Minibinder design against a PaaI family thioesterase from Ignisphaera

Target sequence: MSFTLSTLPPSLTEVFKIRGVKINESRSCTTLTIEFSPEMLDDYGYIHGSIISTLNIIGAESAARFNIRDGEVLIVVNANLNFIKQPEVFDDLEVESCIVTRTDRLILVSTVIRCGESDIGRGSVLFVIEKIE

Starting binder sequence: SMEEKREILSISYYIIFELVKNGDEEGLKKFEDYLKKEFGVNVKLELDEDGKRIKAESIRQLSKEVLQ

Modelled complex:
Amino acid sequence: MSFTLSTLPPSLTEVFKIRGVKINESRSCTTLTIEFSPEMLDDYGYIHGSIISTLNIIGAESAARFNIRDGEVLIVVNANLNFIKQPEVFDDLEVESCIVTRTDRLILVSTVIRCGESDIGRGSVLFVIEKIE
Amino acid sequence: SMEEKREILSISYYIIFELVKNGDEEGLKKFEDYLKKEFGVNVKLELDEDGKRIKAESIRQLSKEVLQ
Repeated sequence: MSFTLSTLPPSLTEVFKIRGVKINESRSCTTLTIEFSPEMLDDYGYIHGSIISTLNIIGAESAARFNIRDGEVLIVVNANLNFIKQPEVFDDLEVESCIVTRTDRLILVSTVIRCGESDIGRGSVLFVIEKIE
Repeated sequence: SMEEKREILSISYYIIFELVKNGDEEGLKKFEDYLKKEFGVNVKLELDEDGKRIKAESIRQLSKEVLQ
């Protein structure tokens, strides 16, 4: 069975090429590895903040998706992100995402985004769980 | 023009990252020489201690030199 982020739009799949997925069920965490692309850089050689912001959300969704039932959808209602620093070397990007808490209506996920050995972002995403009958 | 400079930078990024992916250190040095000769860009394209990843400061210096 191949793993895909079924909610990732086609335009994002051009930039965010998933090289790997690790699942830690006991910790309720996922780790996505995204192939680095020079398209991620701004004109000044920094990873664009939109790349880091997108990893925060798609990483968080990957963790949350293993914790919802058929007929449930996830809607982002809040995202927080600290842009810690820029990397010293360019390498594939990782986002590790862990469920912090879940209620009947909400899932809170924390994220750490890395490039090489550097933590470049740390964030959280709050999802509302909606039921589609 | 600024548009031409941005195109040079974009193409340079792709060439550099391709050379790094292939482990082509000699190619990186030749590309440094090419940038200096053709565009007057002075940059040192340095790899990390493992010789596998481009240092981000080299890329940022390239951007500065191309866009000035």

All structures here are computed, and each outcome reflects a predicted interface score, not a measured affinity.

Variant 1. D48W changed a binder loop residue that grazed target V89, and L67K replaced a helix 3 leucine lying against target D43. The pair scored far below the starting design. No reliable pose emerged, so the contacts cannot show which change was responsible.

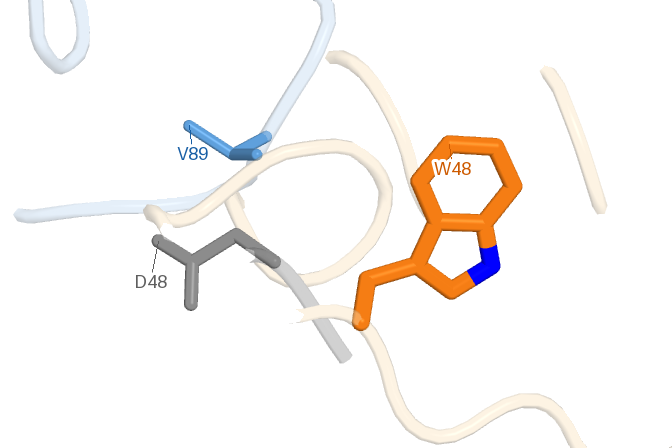
D48W near target V89, laid onto the earlier pose, with the old side chain gray, the new one orange and target residues blue. Only one of the repeated predictions is pictured each time, with dashes for its possible hydrogen bonds; the text counts only contacts that most of the models share.

Variant 2. L9R and F17L both fell in binder helix 1, where L9 touched target D43 and F17 sat among target F36, P38, L41 and F90. This variant scored below the running best, still the starting design. R9 formed a salt bridge with D43, but L17 only brushed P38, and binder Y13 and I54 lost their hydrogen bonds to the target backbone. Leucine may have been too small for this hydrophobic patch.

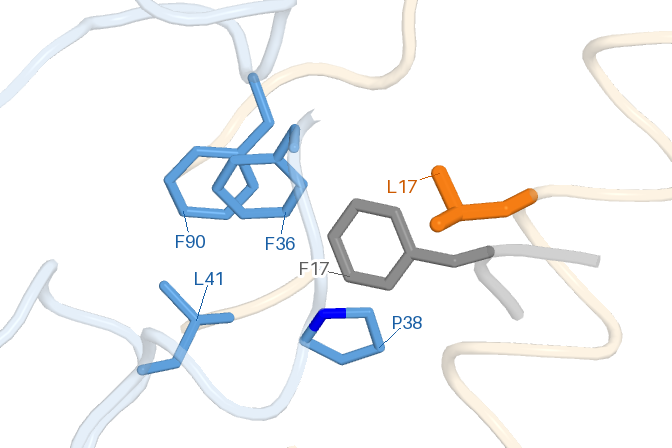
F17L with target F36, P38, L41 and F90.

Variant 3. F17L was paired with A56L in helix 3, where the alanine touched target E88 and F90 and made a backbone hydrogen bond with E88. The score came in below the running best. L56 reached additional target residues, F36, P87 and V89, but L17 held only P38 and F90. Binder L9 left D43 and Y13 lost its hydrogen bonds, suggesting that packing gained in one place displaced helix 1.

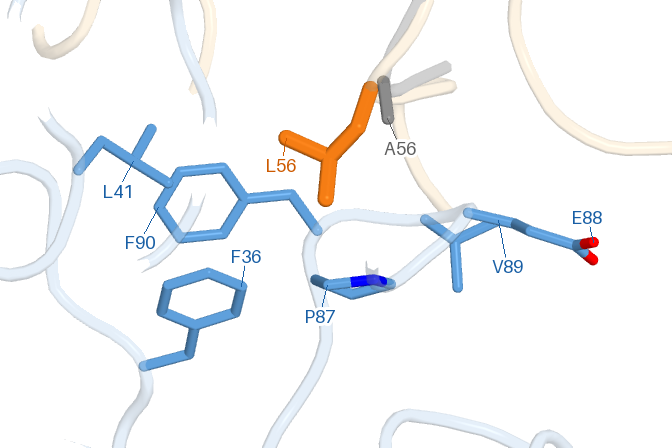
A56L with target F36, L41, P87, E88, V89 and F90.

Variant 4. R6K changed a helix 1 arginine salt-bridged to target D43. R53H changed a loop arginine that lay on target V89 and formed salt bridges with D91 and E117. Together they scored below the running best. K6 kept its salt bridge, whereas H53 offered only packing and a hydrogen bond to D91, and neighboring binder I54 came off target F90. Lost charge at 53 was the likelier cause.

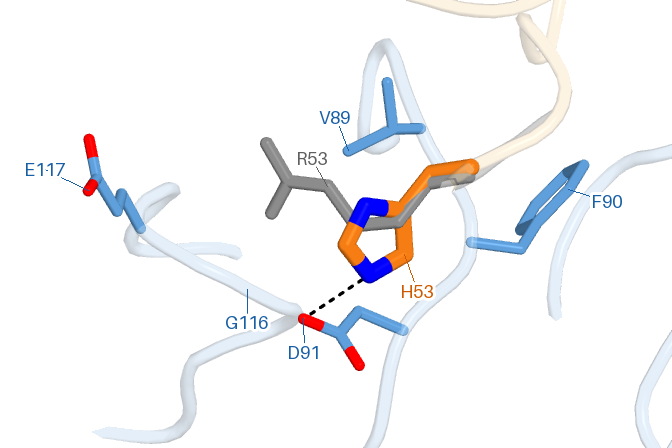
R53H with target V89, F90, D91, G116 and E117.

Variant 5. R6P replaced the binder arginine paired with target D43, and scored below the running best. P6 made no lasting contact with the target. Losing the salt bridge probably mattered, and proline may also have strained helix 1.

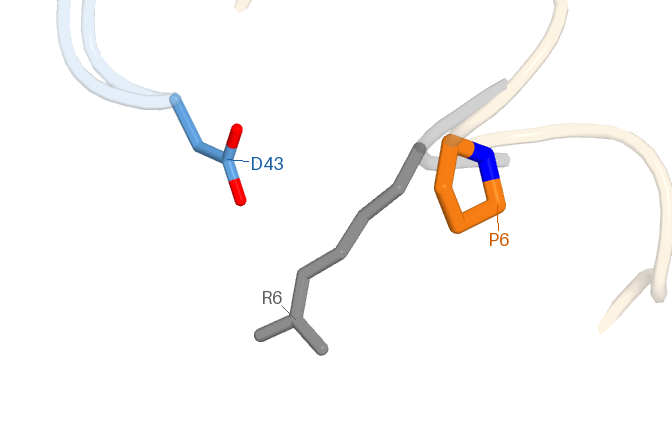
R6P with target D43.

Variant 6. R60N altered a helix 3 arginine that lay against target G45 and Y46 and hydrogen-bonded to the backbone of G45 and P87. The score fell far below the running best, with no dependable pose. Asparagine was probably too short to reproduce either the packing or the hydrogen bonds.

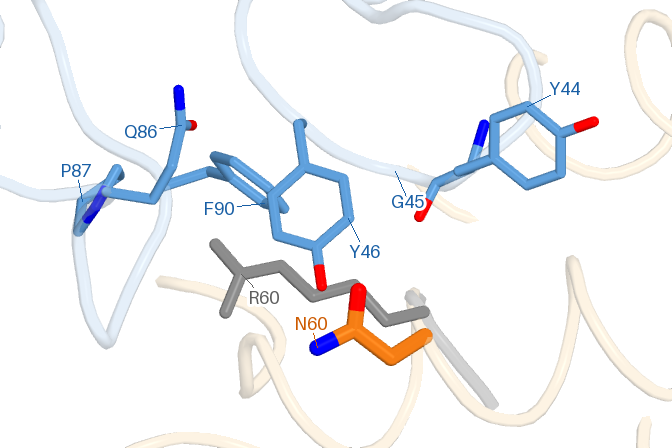
R60N laid onto the earlier pose, with target Y44, G45, Y46, Q86, P87 and F90.

Variant 7. I54M in the loop and I59Q in helix 3 replaced binder isoleucines that both touched target F90, with I54 also hydrogen-bonded to it backbone to backbone. The variant scored far below the running best and could not be placed with confidence. A flexible methionine and a polar glutamine may together have made a poor seat for the aromatic ring.

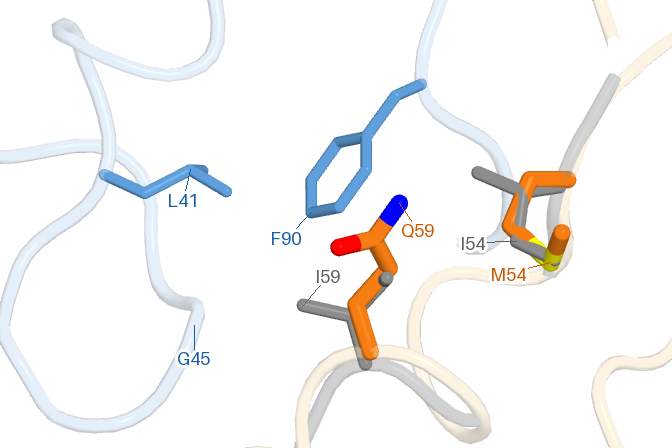
I54M and I59Q with target L41, G45 and F90.

Variant 8. R53Q changed only the binder arginine that bridged target D91 and E117. It scored below the running best. Like histidine, glutamine kept the packing and a hydrogen bond to D91 but lost the salt bridges, and binder I54 again left F90. A positive charge here appeared to help hold the loop against the target.

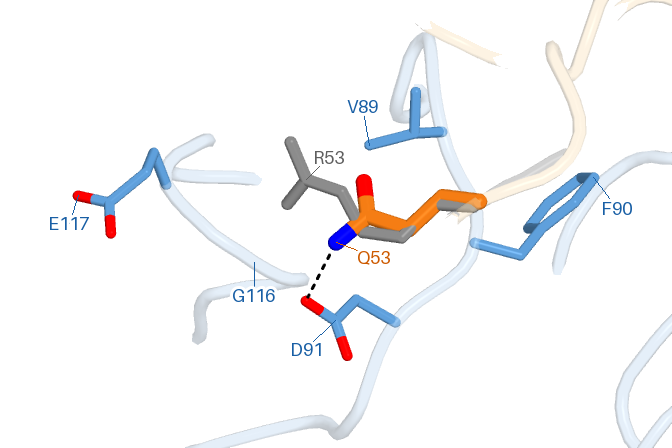
R53Q with target V89, F90, D91, G116 and E117.

Variant 9. A56Y replaced the binder alanine against target E88 and F90, while R60L replaced the arginine bonded to the backbone of G45 and P87. These scored far below the running best, and no credible pose was found. Tyrosine may have crowded the site, and leucine cannot make side-chain hydrogen bonds, but the effects were not separated.

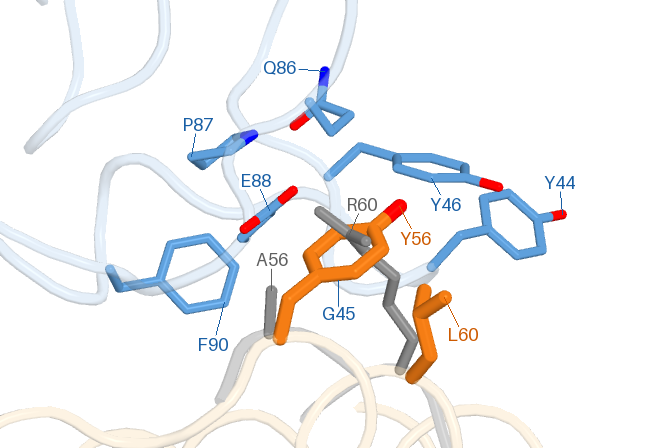
A56Y and R60L with target Y44, G45, Y46, Q86, P87, E88 and F90.

Variant 10. I54V and A56N changed the binder residues whose backbones bonded to target F90 and E88, respectively. The result was a score below the running best. Both backbone bonds survived, but the shorter V54 no longer packed against F90. N56 hydrogen-bonded to the backbone of P87, while binder R60 lost its bonds to P87 and G45, so the asparagine may have displaced the arginine.

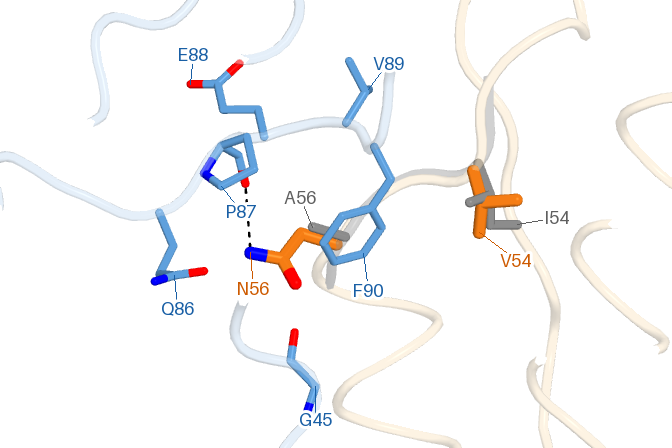
A56N and I54V with target G45, Q86, P87, E88, V89 and F90.

Variant 11. I59Y put an aromatic ring in place of the helix 3 isoleucine touching target F90. It scored below the running best. Y59 contacted target L41 and F90, but binder F17 lost both, and I54 lost its backbone bond to F90. The ring seemed to compete for space that was already well filled.

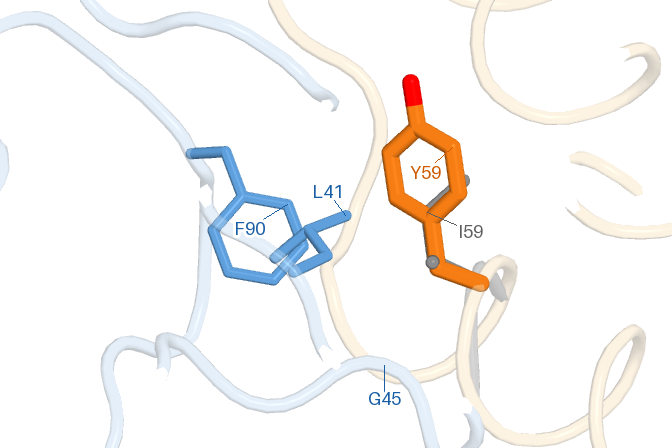
I59Y with target L41, G45 and F90.

Variant 12. L9E replaced the binder leucine on target D43, and K55P changed a loop lysine that skimmed target E88 and V89. Their score was below the running best. E9 placed a negative charge beside D43, which was probably repulsive. P55 remained marginal, but adjacent I54 lost its hold on F90, perhaps because proline reshaped the loop.

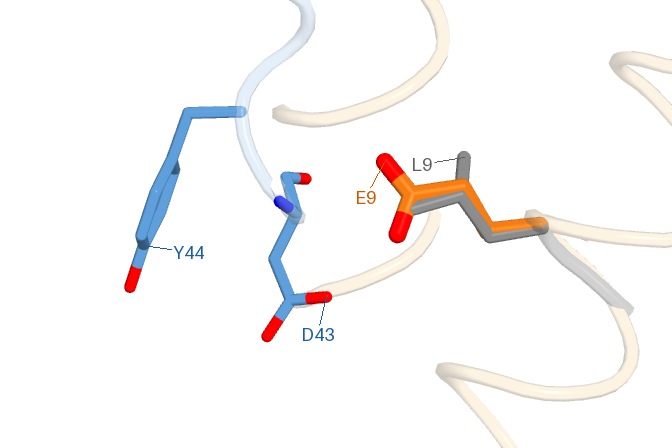
L9E with target D43 and Y44.

Variant 13. Y13M replaced a helix 1 tyrosine that rested on target L41 and hydrogen-bonded to the backbone of D42 and G45. It came with R60L, at the arginine bonded to target G45 and P87. The combination scored below the running best. M13 still touched L41, and L60 still touched G45 and Y46, but neither kept the hydrogen bonds. Since R60L allowed a pose here, A56Y probably contributed to the result in variant 9.

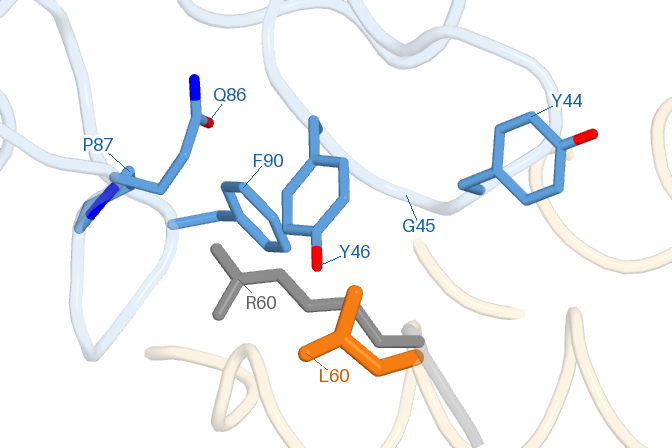
R60L with target Y44, G45, Y46, Q86, P87 and F90.

Variant 14. K55L changed the binder loop lysine that lay just within reach of target E88 and V89. This scored far below the running best and gave no trustworthy pose. Such faint contacts do not explain the drop, although charge near E88 or the loop's shape may have mattered.

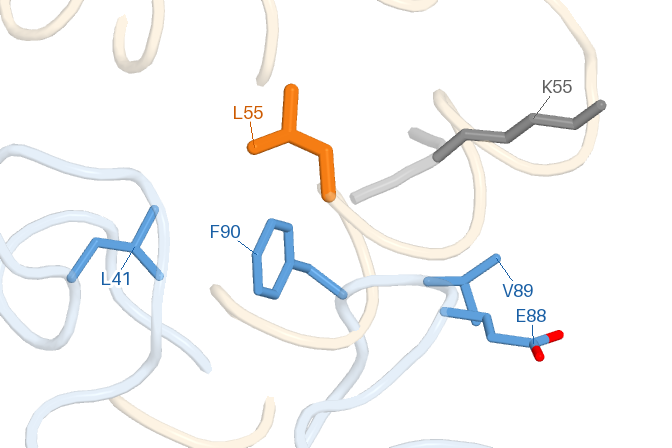
K55L laid onto the earlier pose, with target L41, E88, V89 and F90.

Variant 15. Y13F removed the hydroxyl from the binder tyrosine bonded to target D42 and G45. Y14K replaced its helix 1 neighbor, which lay on target P38 and E39 and hydrogen-bonded to E39. The pair scored above the running best, and both changes were carried forward. F13 stayed on L41 without the hydrogen bonds, showing that these were dispensable here. K14 only grazed P38 and E39, though its charge may have suited the glutamate. Neither change can be credited alone.

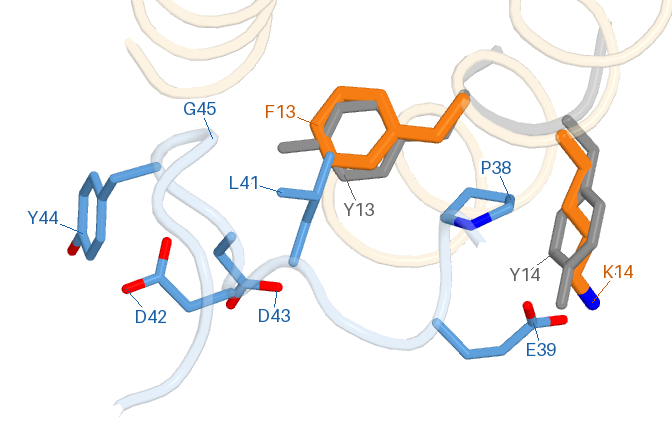
Y13F and Y14K with target P38, E39, L41, D42, D43, Y44 and G45.

Variant 16. E57N changed a helix 3 glutamate that brushed target E88. It scored about level with the running best, now variant 15, and was not kept. N57 had no persistent target contact, consistent with a position at the edge of the interface.

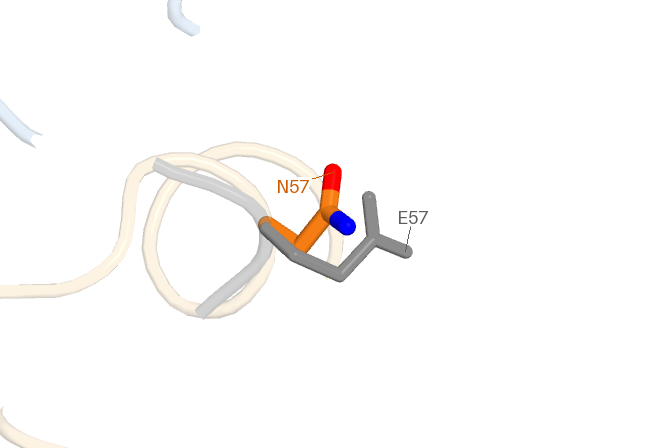
E57N, with no target residue close enough to be drawn.

Variant 17. R53F replaced the binder arginine paired with target D91 and E117, and A56V enlarged the alanine against E88 and F90. The variant scored far below the running best, leaving the pose uncertain. Phenylalanine offered the acidic residues no partner, and branched valine may have fitted poorly at 56.

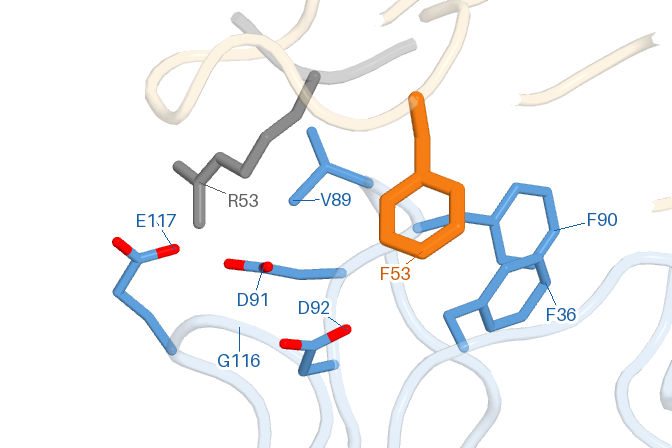
R53F laid onto the earlier pose, with target F36, V89, F90, D91, D92, G116 and E117.

Variant 18. I15T changed a helix 1 isoleucine that had no regular contact with the target. It scored far above the running best and was carried forward. T15 made no regular contact either, so the contacts do not explain the gain. An indirect effect on how the binder's helices packed is possible.

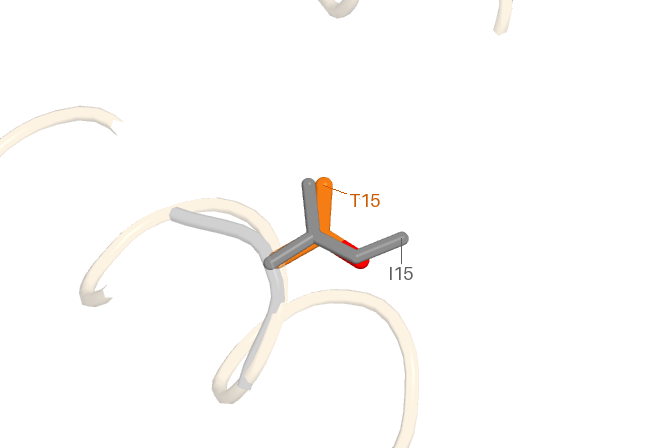
I15T, with no target residue near enough to be shown.

Variant 19. E57Y and I59F placed aromatic rings in helix 3, where the glutamate skimmed target E88 and the isoleucine touched F90. They scored far below the running best, now variant 18, and yielded no convincing pose. Crowding at 59 would agree with I59Y, but a contribution from Y57 cannot be excluded.

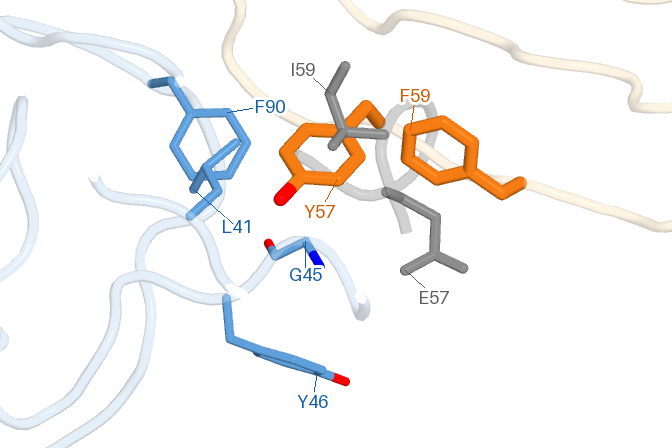
I59F and E57Y laid onto the earlier pose, with target L41, G45, Y46 and F90.

The best design overall was variant 18, carrying Y13F, Y14K and I15T. It scored far above the start, with a confidently predicted interface in which binder K14 formed a salt bridge with target E39.

Final binder sequence: SMEEKREILSISFKTIFELVKNGDEEGLKKFEDYLKKEFGVNVKLELDEDGKRIKAESIRQLSKEVLQ

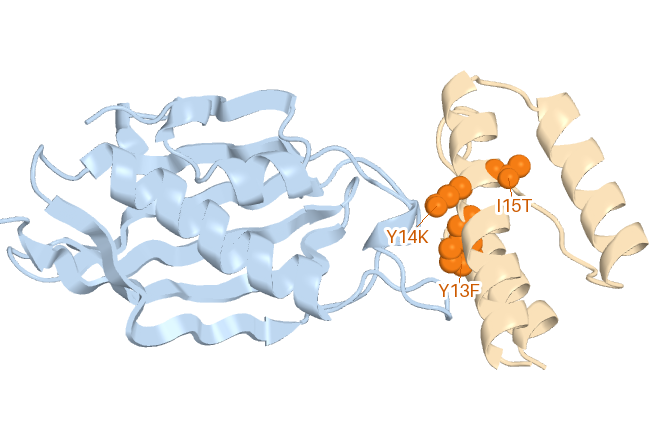
The final complex, with the target pale blue, the binder pale orange and side chains that differ from the start as orange spheres.

Against this target, the predictions favored a close hydrophobic fit around F36, P38, L41 and F90, supplied by binder F13, F17, I54 and I59, with a small alanine at 56. They also favored positive charges facing the target's acidic residues: binder R6 at D43, R53 at D91 and E117, and possibly K14 at E39. Binder R60 and S63 hydrogen-bonded to the target backbone, as did the backbones of I54 and A56, while L9 and L67 rested on D43. Threonine at 15 was favored for reasons that remained unclear.

The predictions argued against proline at 6, neutral residues at 53, shorter side chains at 60, leucine at 55 and tyrosine at 59. From paired changes, and so less certainly, they also disfavored a smaller residue at 17, added bulk at 56 and a negative charge at 9. Extra contacts from one side chain did not help when its neighbors lost theirs.